Antibody Fv mutations against a Streptomyces PqqD family protein

The target was a PqqD family protein from Streptomyces, with the sequence: MPDLHPASTVHATITERGGMLLDVRGRGRWYALTGSGALWWRHLAKGATADEAADAVAAHFGSDPERVRADMRNLARELQDRRLLHVYSRGRWHR

The starting Fv, numbered sequentially along each chain, was: VH: QVQLLESGAVLARPGTSVKISCKASGFNITDSTLHWVKQRPGQGLEWIGGNVLMIDMTMYDPKFQGRVTITADTSTSTVFMELSSLRSEDTAVYYCARAKQRTLDYWGQGTLVTVSS VL: DIQMTQSPSSLSASVGDRVTITCKASQDILNSLSWYQQKPEKAPKSLIYYADRLEDGVPSRFSGSGSGTDYTLTISSLQPEDFATYYCLQIDSLPLTFGGGTKVEIK

All structures and outcomes described here were computed, and none was tested in the laboratory.

1. VH I55V, in CDR-H2, improved predicted binding over the starting design. VH Ile55 had packed against target strand residues Thr13, Thr15, Gly18, Gly19 and Met20, whereas valine, one carbon smaller, kept only Thr13, Thr15 and Gly19. VH Val52 now reached Met20, VH Met54 formed a backbone hydrogen bond with Thr15, and VH Thr30 packed on the target's Arg17. The smaller side chain probably let its neighbors settle closer to the target. This variant became the baseline.

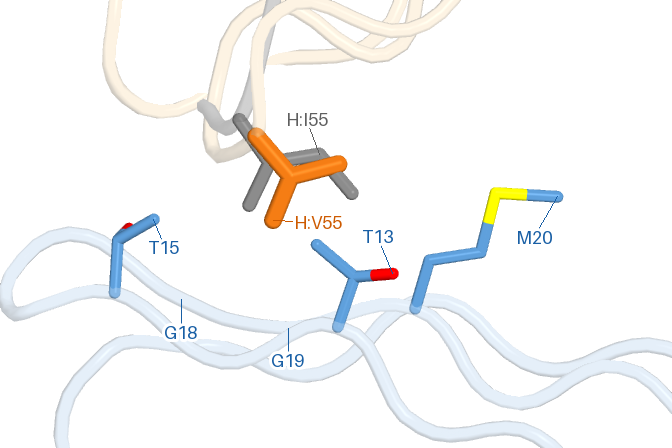
VH I55V beside target Thr13, Thr15, Gly18, Gly19 and Met20, with the old side chain gray, the new one orange and target residues blue. These views use one predicted model apiece and draw its polar contacts as dashes; the text goes by what most predictions agree on, which may be fewer bonds.

2. VH M57I and VH A99Q were together computed to be favorable. In CDR-H2, isoleucine kept methionine's contacts with target Thr13 and Met20 using a less flexible side chain. In CDR-H3, glutamine grazed target Trp30 and Ala32, where alanine had made no lasting contact. VH His35 also packed on Trp30 and VL Asp92 gained a backbone-to-backbone hydrogen bond with it, while VL Leu30 left target Arg29. Closer engagement of Trp30 may explain the gain, though neither mutation was tested alone. Both were carried forward.

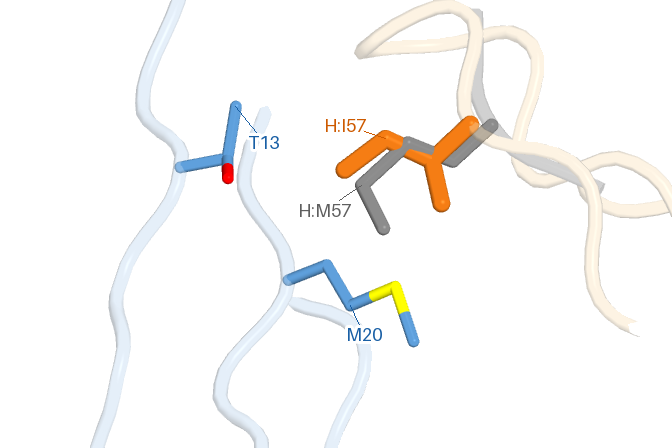
VH M57I with target Thr13 and Met20.

3. Three CDR-H1 mutations, VH N28T, T30A and T33I, improved predicted binding. Position 28 lost a faint contact with target Arg17, and VH Ala30 still packed on that arginine but lacked the threonine's hydrogen bonds. VH Thr33 had only brushed target Ala32, whereas isoleucine packed on target Trp30, which VH His35 no longer did. Nonpolar contact with the indole ring may have outweighed the lost hydrogen bonds, but the contributions could not be separated. All three entered the baseline.

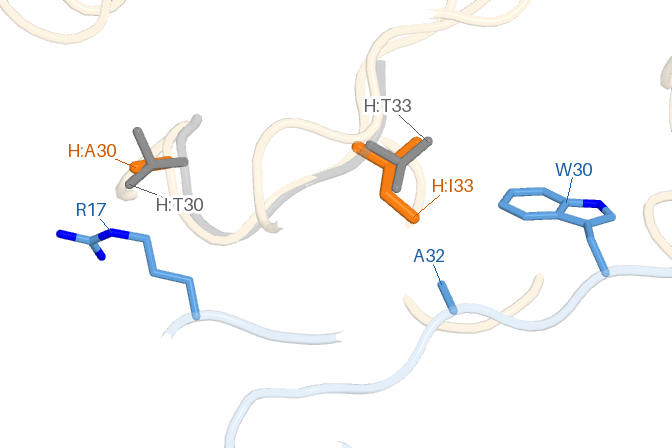
VH T30A and T33I with target Arg17, Trp30 and Ala32.

4. With VH D31F and VL S32R, predicted binding was reduced. Phenylalanine replaced the aspartate's salt bridge to target Arg17 with packing, although VH Asp56 picked up a salt bridge there. VL Ser32 had hydrogen-bonded to Arg82 on the target helix. The new arginine paired with target Glu78 but also pressed its positive charge against Arg82, and VL Tyr50 lost Glu78. These exchanges apparently cost more than they returned, and the baseline stood.

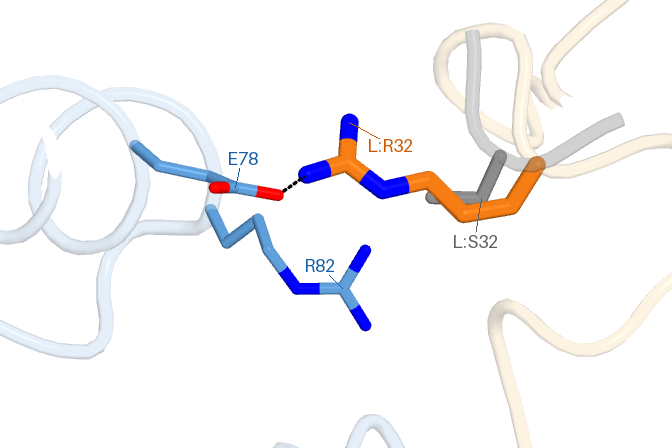
VL S32R with target Glu78 and Arg82.

5. The combination of VH V55I, VH R102I and VL S93F was computed to be strongly unfavorable and was discarded. VH Ile55 reached target Met20 again, but VH Val52 and Ile57 both lost it, suggesting crowding. In CDR-H3, isoleucine removed the arginine's like-charge approach to target Arg82 along with its packing on Tyr31, leaving no steady contact. In CDR-L3, phenylalanine packed along the target's Arg27–Arg29 loop, which serine had only skimmed, yet this did not rescue the variant.

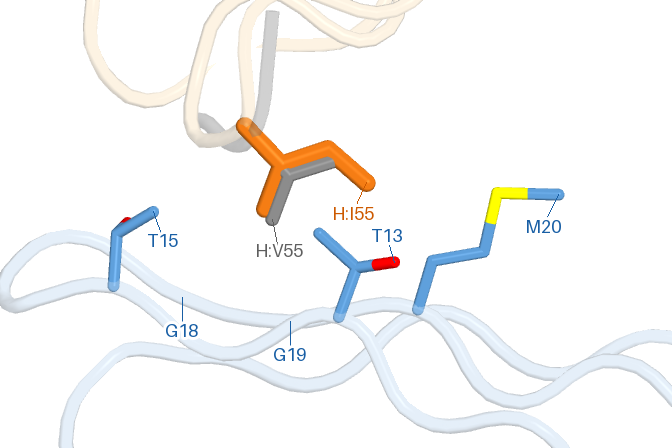
VH V55I with target Thr13, Thr15, Gly18, Gly19 and Met20.

6. VH R102K left predicted binding essentially unchanged. Lysine kept a positive charge near target Arg82 but gave up the arginine's packing on target Tyr31. VL Tyr50 also stopped packing on Glu78, and VL Ile91 on Trp30. These packing contacts therefore seemed to contribute little on balance. The baseline retained arginine.

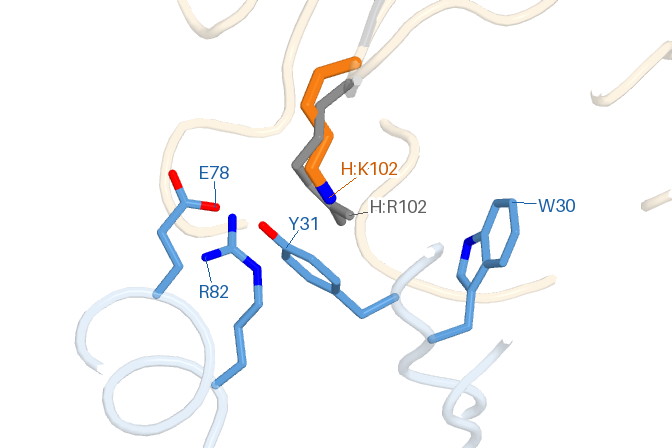
VH R102K with target Trp30, Tyr31, Glu78 and Arg82.

7. Predicted binding was reduced by VL L30D, S93H and L94V. In CDR-L1, aspartate kept leucine's packing and backbone hydrogen bond with target Arg82 and added a salt bridge, but it also lay near the negative target Asp81. Histidine packed on the Arg27–Arg29 loop more closely than serine had, and valine preserved leucine's contacts with target Gly28 and Trp30. Repulsion from Asp81, or the cost of desolvating a carboxylate, may have offset the salt bridge. None of the mutations was kept.

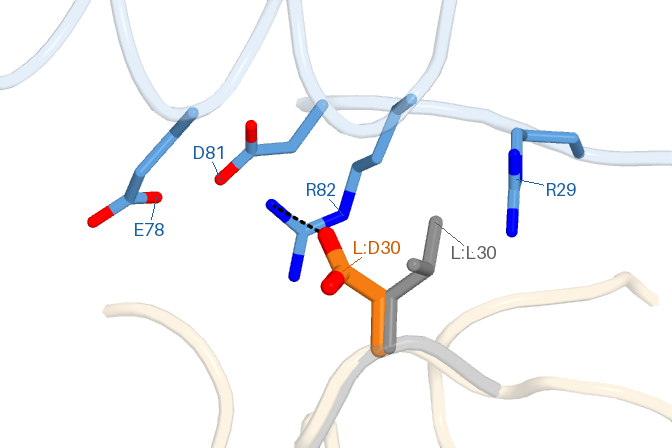
VL L30D with target Arg29, Glu78, Asp81 and Arg82.

8. VH M54R with VH R102N was computed to be unfavorable. VH Met54 had packed on target Arg17 and Gly18 and made a backbone hydrogen bond with Thr15. Arginine kept Gly18 and hydrogen-bonded to the Arg17 backbone, but lost the Thr15 bond, while VH Val55 slipped off Thr13. Asparagine at 102 made no lasting contact, giving up target Tyr31. A loosened CDR-H2 was a plausible cause, and the baseline remained.

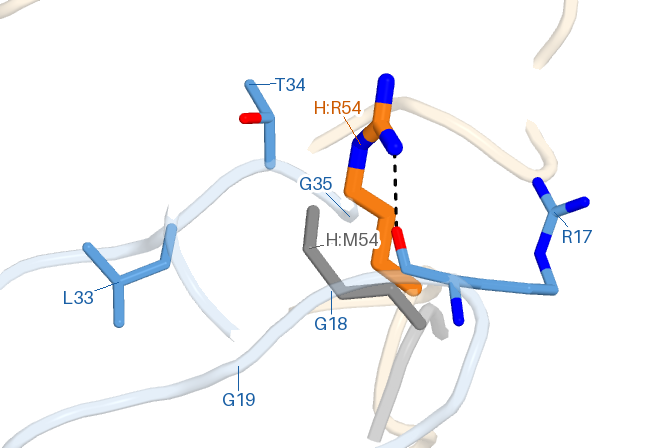
VH M54R with target Arg17, Gly18, Gly19, Leu33, Thr34 and Gly35.

9. A variant carrying VH A30T, VH V55I and VL I91L had reduced predicted binding and was set aside. Threonine packed on target Arg17 as alanine had, without recovering its earlier hydrogen bonds. VH Ile55 again took up target Met20 at the expense of VH Val52 and Ile57. In CDR-L3, leucine kept the backbone hydrogen bond to target Trp30 but not isoleucine's packing, showing how isomers can fit a site differently.

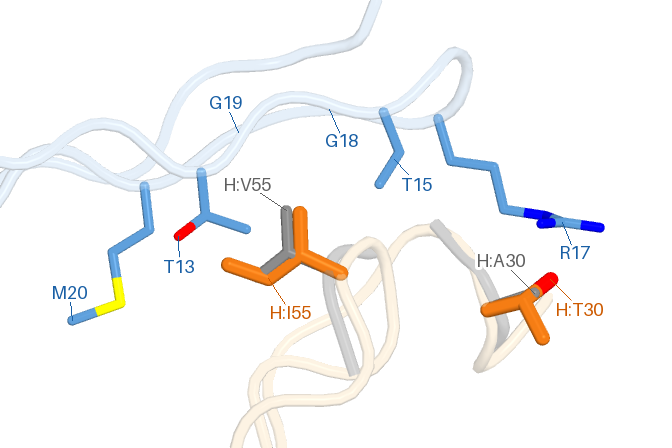
VH V55I and A30T with target Thr13, Thr15, Arg17, Gly18, Gly19 and Met20.

10. VH A30L and VL I91Y sharply reduced predicted binding. Leucine reached no target residue beyond alanine's Arg17. Tyrosine kept the backbone hydrogen bond to target Trp30 but lost the packing. Elsewhere, VH Arg102 left target Tyr31, and hydrogen bonds from VL Leu30 to Arg82 and VL Tyr50 to Glu78 disappeared. The added bulk may have shifted the Fv against the helix. Neither mutation was retained.

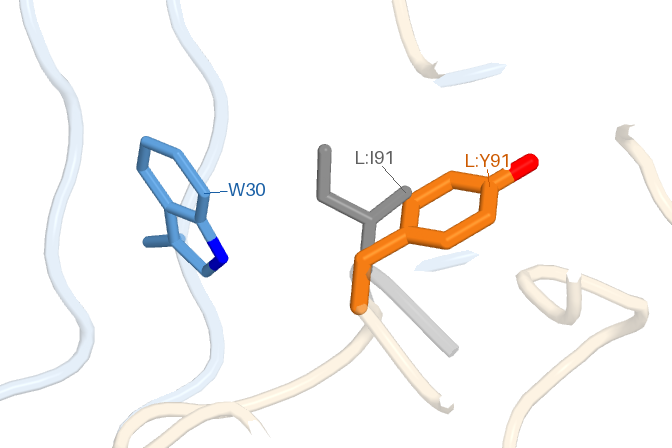
VL I91Y with target Trp30.

11. VH I57T, VL S32N and VL L94V were computed to be highly unfavorable as a set, so the baseline held. The smaller, more polar threonine kept target Met20 but lost Thr13. Asparagine hydrogen-bonded to target Arg82 as serine had, and valine kept leucine's contacts with Gly28 and Trp30. VL Leu30 lost its backbone bond to Arg82 and VL Tyr50 left Glu78, while CDR-H1 and CDR-H2 gained backbone bonds to Arg17. These mixed changes did not clearly explain so large a drop.

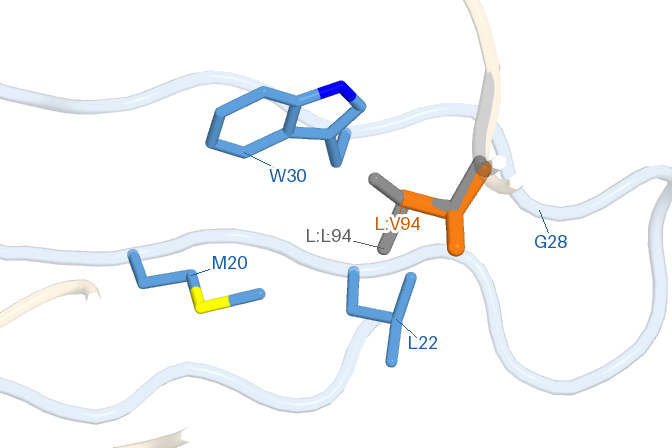
VL L94V with target Met20, Leu22, Gly28 and Trp30.

12. For VH V55A, VL Y50K and VL D92K, predicted binding was greatly reduced. The complex could not be placed reliably, so the new contacts were unknown. In the baseline, VH Val55 packed on the target strands, VL Tyr50 engaged target Glu78, and VL Asp92 formed salt bridges with target Arg29 and Arg82. Reversing the charge between two arginines was the likeliest chemical problem, though it was not isolated. The variant was dropped.

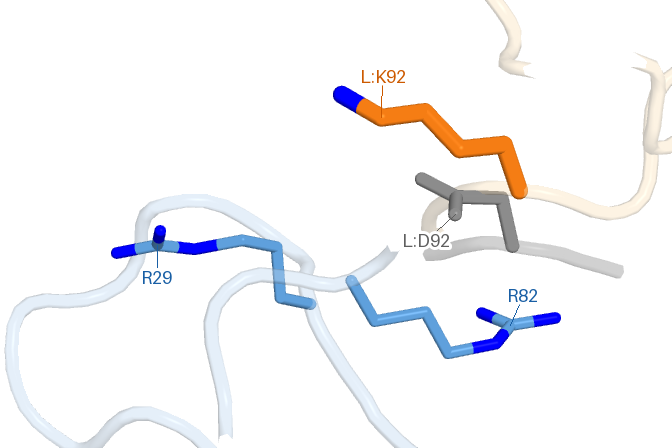
VL D92K with target Arg29 and Arg82.

13. Predicted binding was about unchanged by VL Y50A in CDR-L2. Alanine lost both the tyrosine's hydrogen bond and its packing with target Glu78. VH Arg102, however, left target Tyr31 and formed a salt bridge with Glu78, which may have compensated. The tyrosine thus appeared dispensable, although it stayed in the baseline.

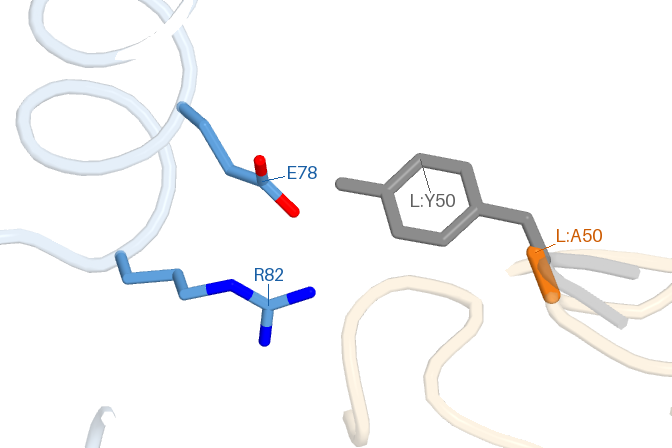
VL Y50A with target Glu78 and Arg82.

14. VL L30D, S93R and L96S together were computed to be unfavorable and were not adopted. Aspartate again gained a salt bridge to target Arg82 while sitting near Asp81. Arginine packed on target Gly28 and Arg29, which serine had only grazed, but placed like charges together. Serine at 96 lost leucine's packing on target Trp30, and VH Gln99 lost that contact too. Repulsion and a more exposed indole could both have contributed.

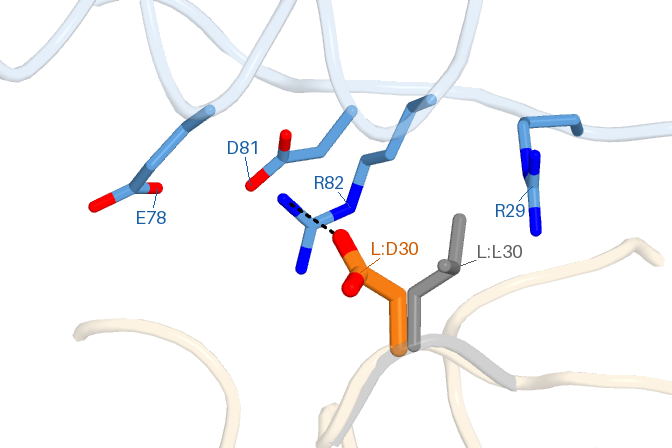
VL L30D with target Arg29, Glu78, Asp81 and Arg82.

15. Introducing VH A30K, VH M59W and VL L96Y reduced predicted binding severely, and the baseline was kept. No dependable binding geometry emerged. VH Met59 had packed on target Met20 and Trp30, and VL Leu96 on Trp30, so large aromatic rings may have overfilled this region. Lysine also put a positive charge where alanine had touched target Arg17.

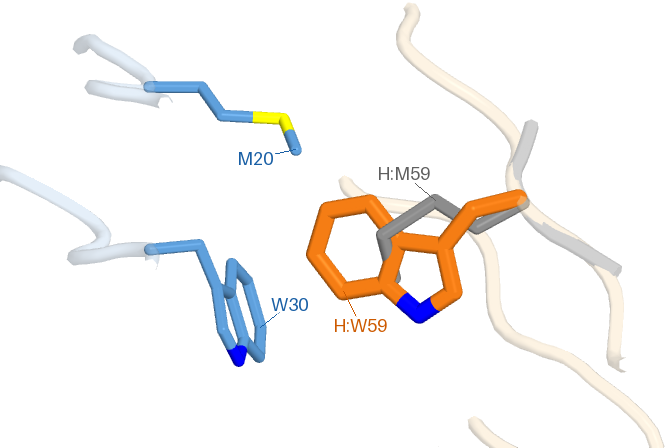
VH M59W with target Met20 and Trp30, the variant laid onto the baseline's pose.

16. VH V55I paired with VL L30H was computed to be very unfavorable. Once more, VH Ile55 contacted target Met20 while VH Val52 and Ile57 lost it. Histidine still packed on target Arg82 but lacked the backbone hydrogen bond seen with leucine, and VL Tyr50 stopped packing on Glu78. The recurring rearrangement at Met20 agreed with variant 1, although the histidine may have shared responsibility. The baseline did not change.

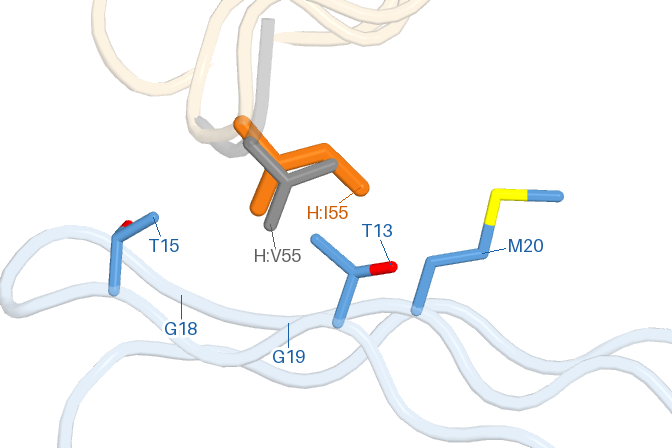
VH V55I with target Thr13, Thr15, Gly18, Gly19 and Met20.

The best design was variant 3, which carried VH N28T, T30A, T33I, I55V, M57I and A99Q with the original VL. Its interface was modelled confidently, and its predicted binding was greatly improved over the start.

Its sequence was: VH: QVQLLESGAVLARPGTSVKISCKASGFTIADSILHWVKQRPGQGLEWIGGNVLMVDITMYDPKFQGRVTITADTSTSTVFMELSSLRSEDTAVYYCARQKQRTLDYWGQGTLVTVSS VL: DIQMTQSPSSLSASVGDRVTITCKASQDILNSLSWYQQKPEKAPKSLIYYADRLEDGVPSRFSGSGSGTDYTLTISSLQPEDFATYYCLQIDSLPLTFGGGTKVEIK

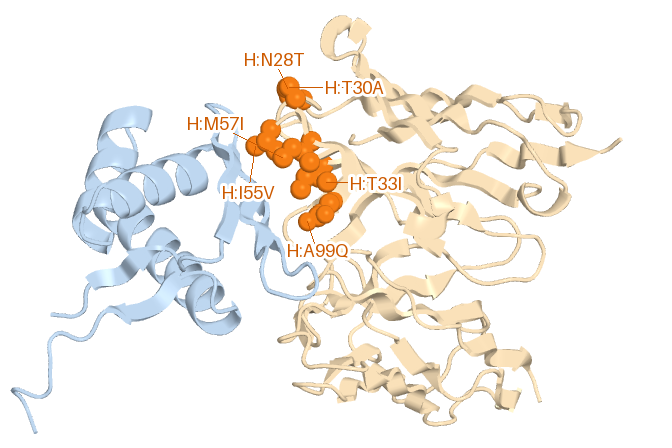
The final complex, with the target pale blue, the binder pale orange and side chains differing from the start as orange spheres.

Overall, the predictions favored surrounding target Trp30 with moderately sized side chains: VH Ile33, Met59 and Gln99, and VL Ile91, Leu94 and Leu96. On the strand surface around target Thr13, Thr15 and Met20, they favored nonpolar VH Val52, Met54, Val55 and Ile57. The clearest single preference was valine over isoleucine at VH 55.

The target's arginines were best served by acidic partners, VH Asp31 for Arg17 and VL Asp92 for Arg29 and Arg82, supported by small VH Ala30, hydrogen-bonding VL Ser32 and nonpolar VL Leu30. Lysine at VH 102 and alanine at VL 50 were each tolerated. The predictions disfavored variants with new positive charges beside the arginines, an aspartate beside target Asp81, or aromatic bulk around Trp30, although these lessons came from combined mutations and remained inferences.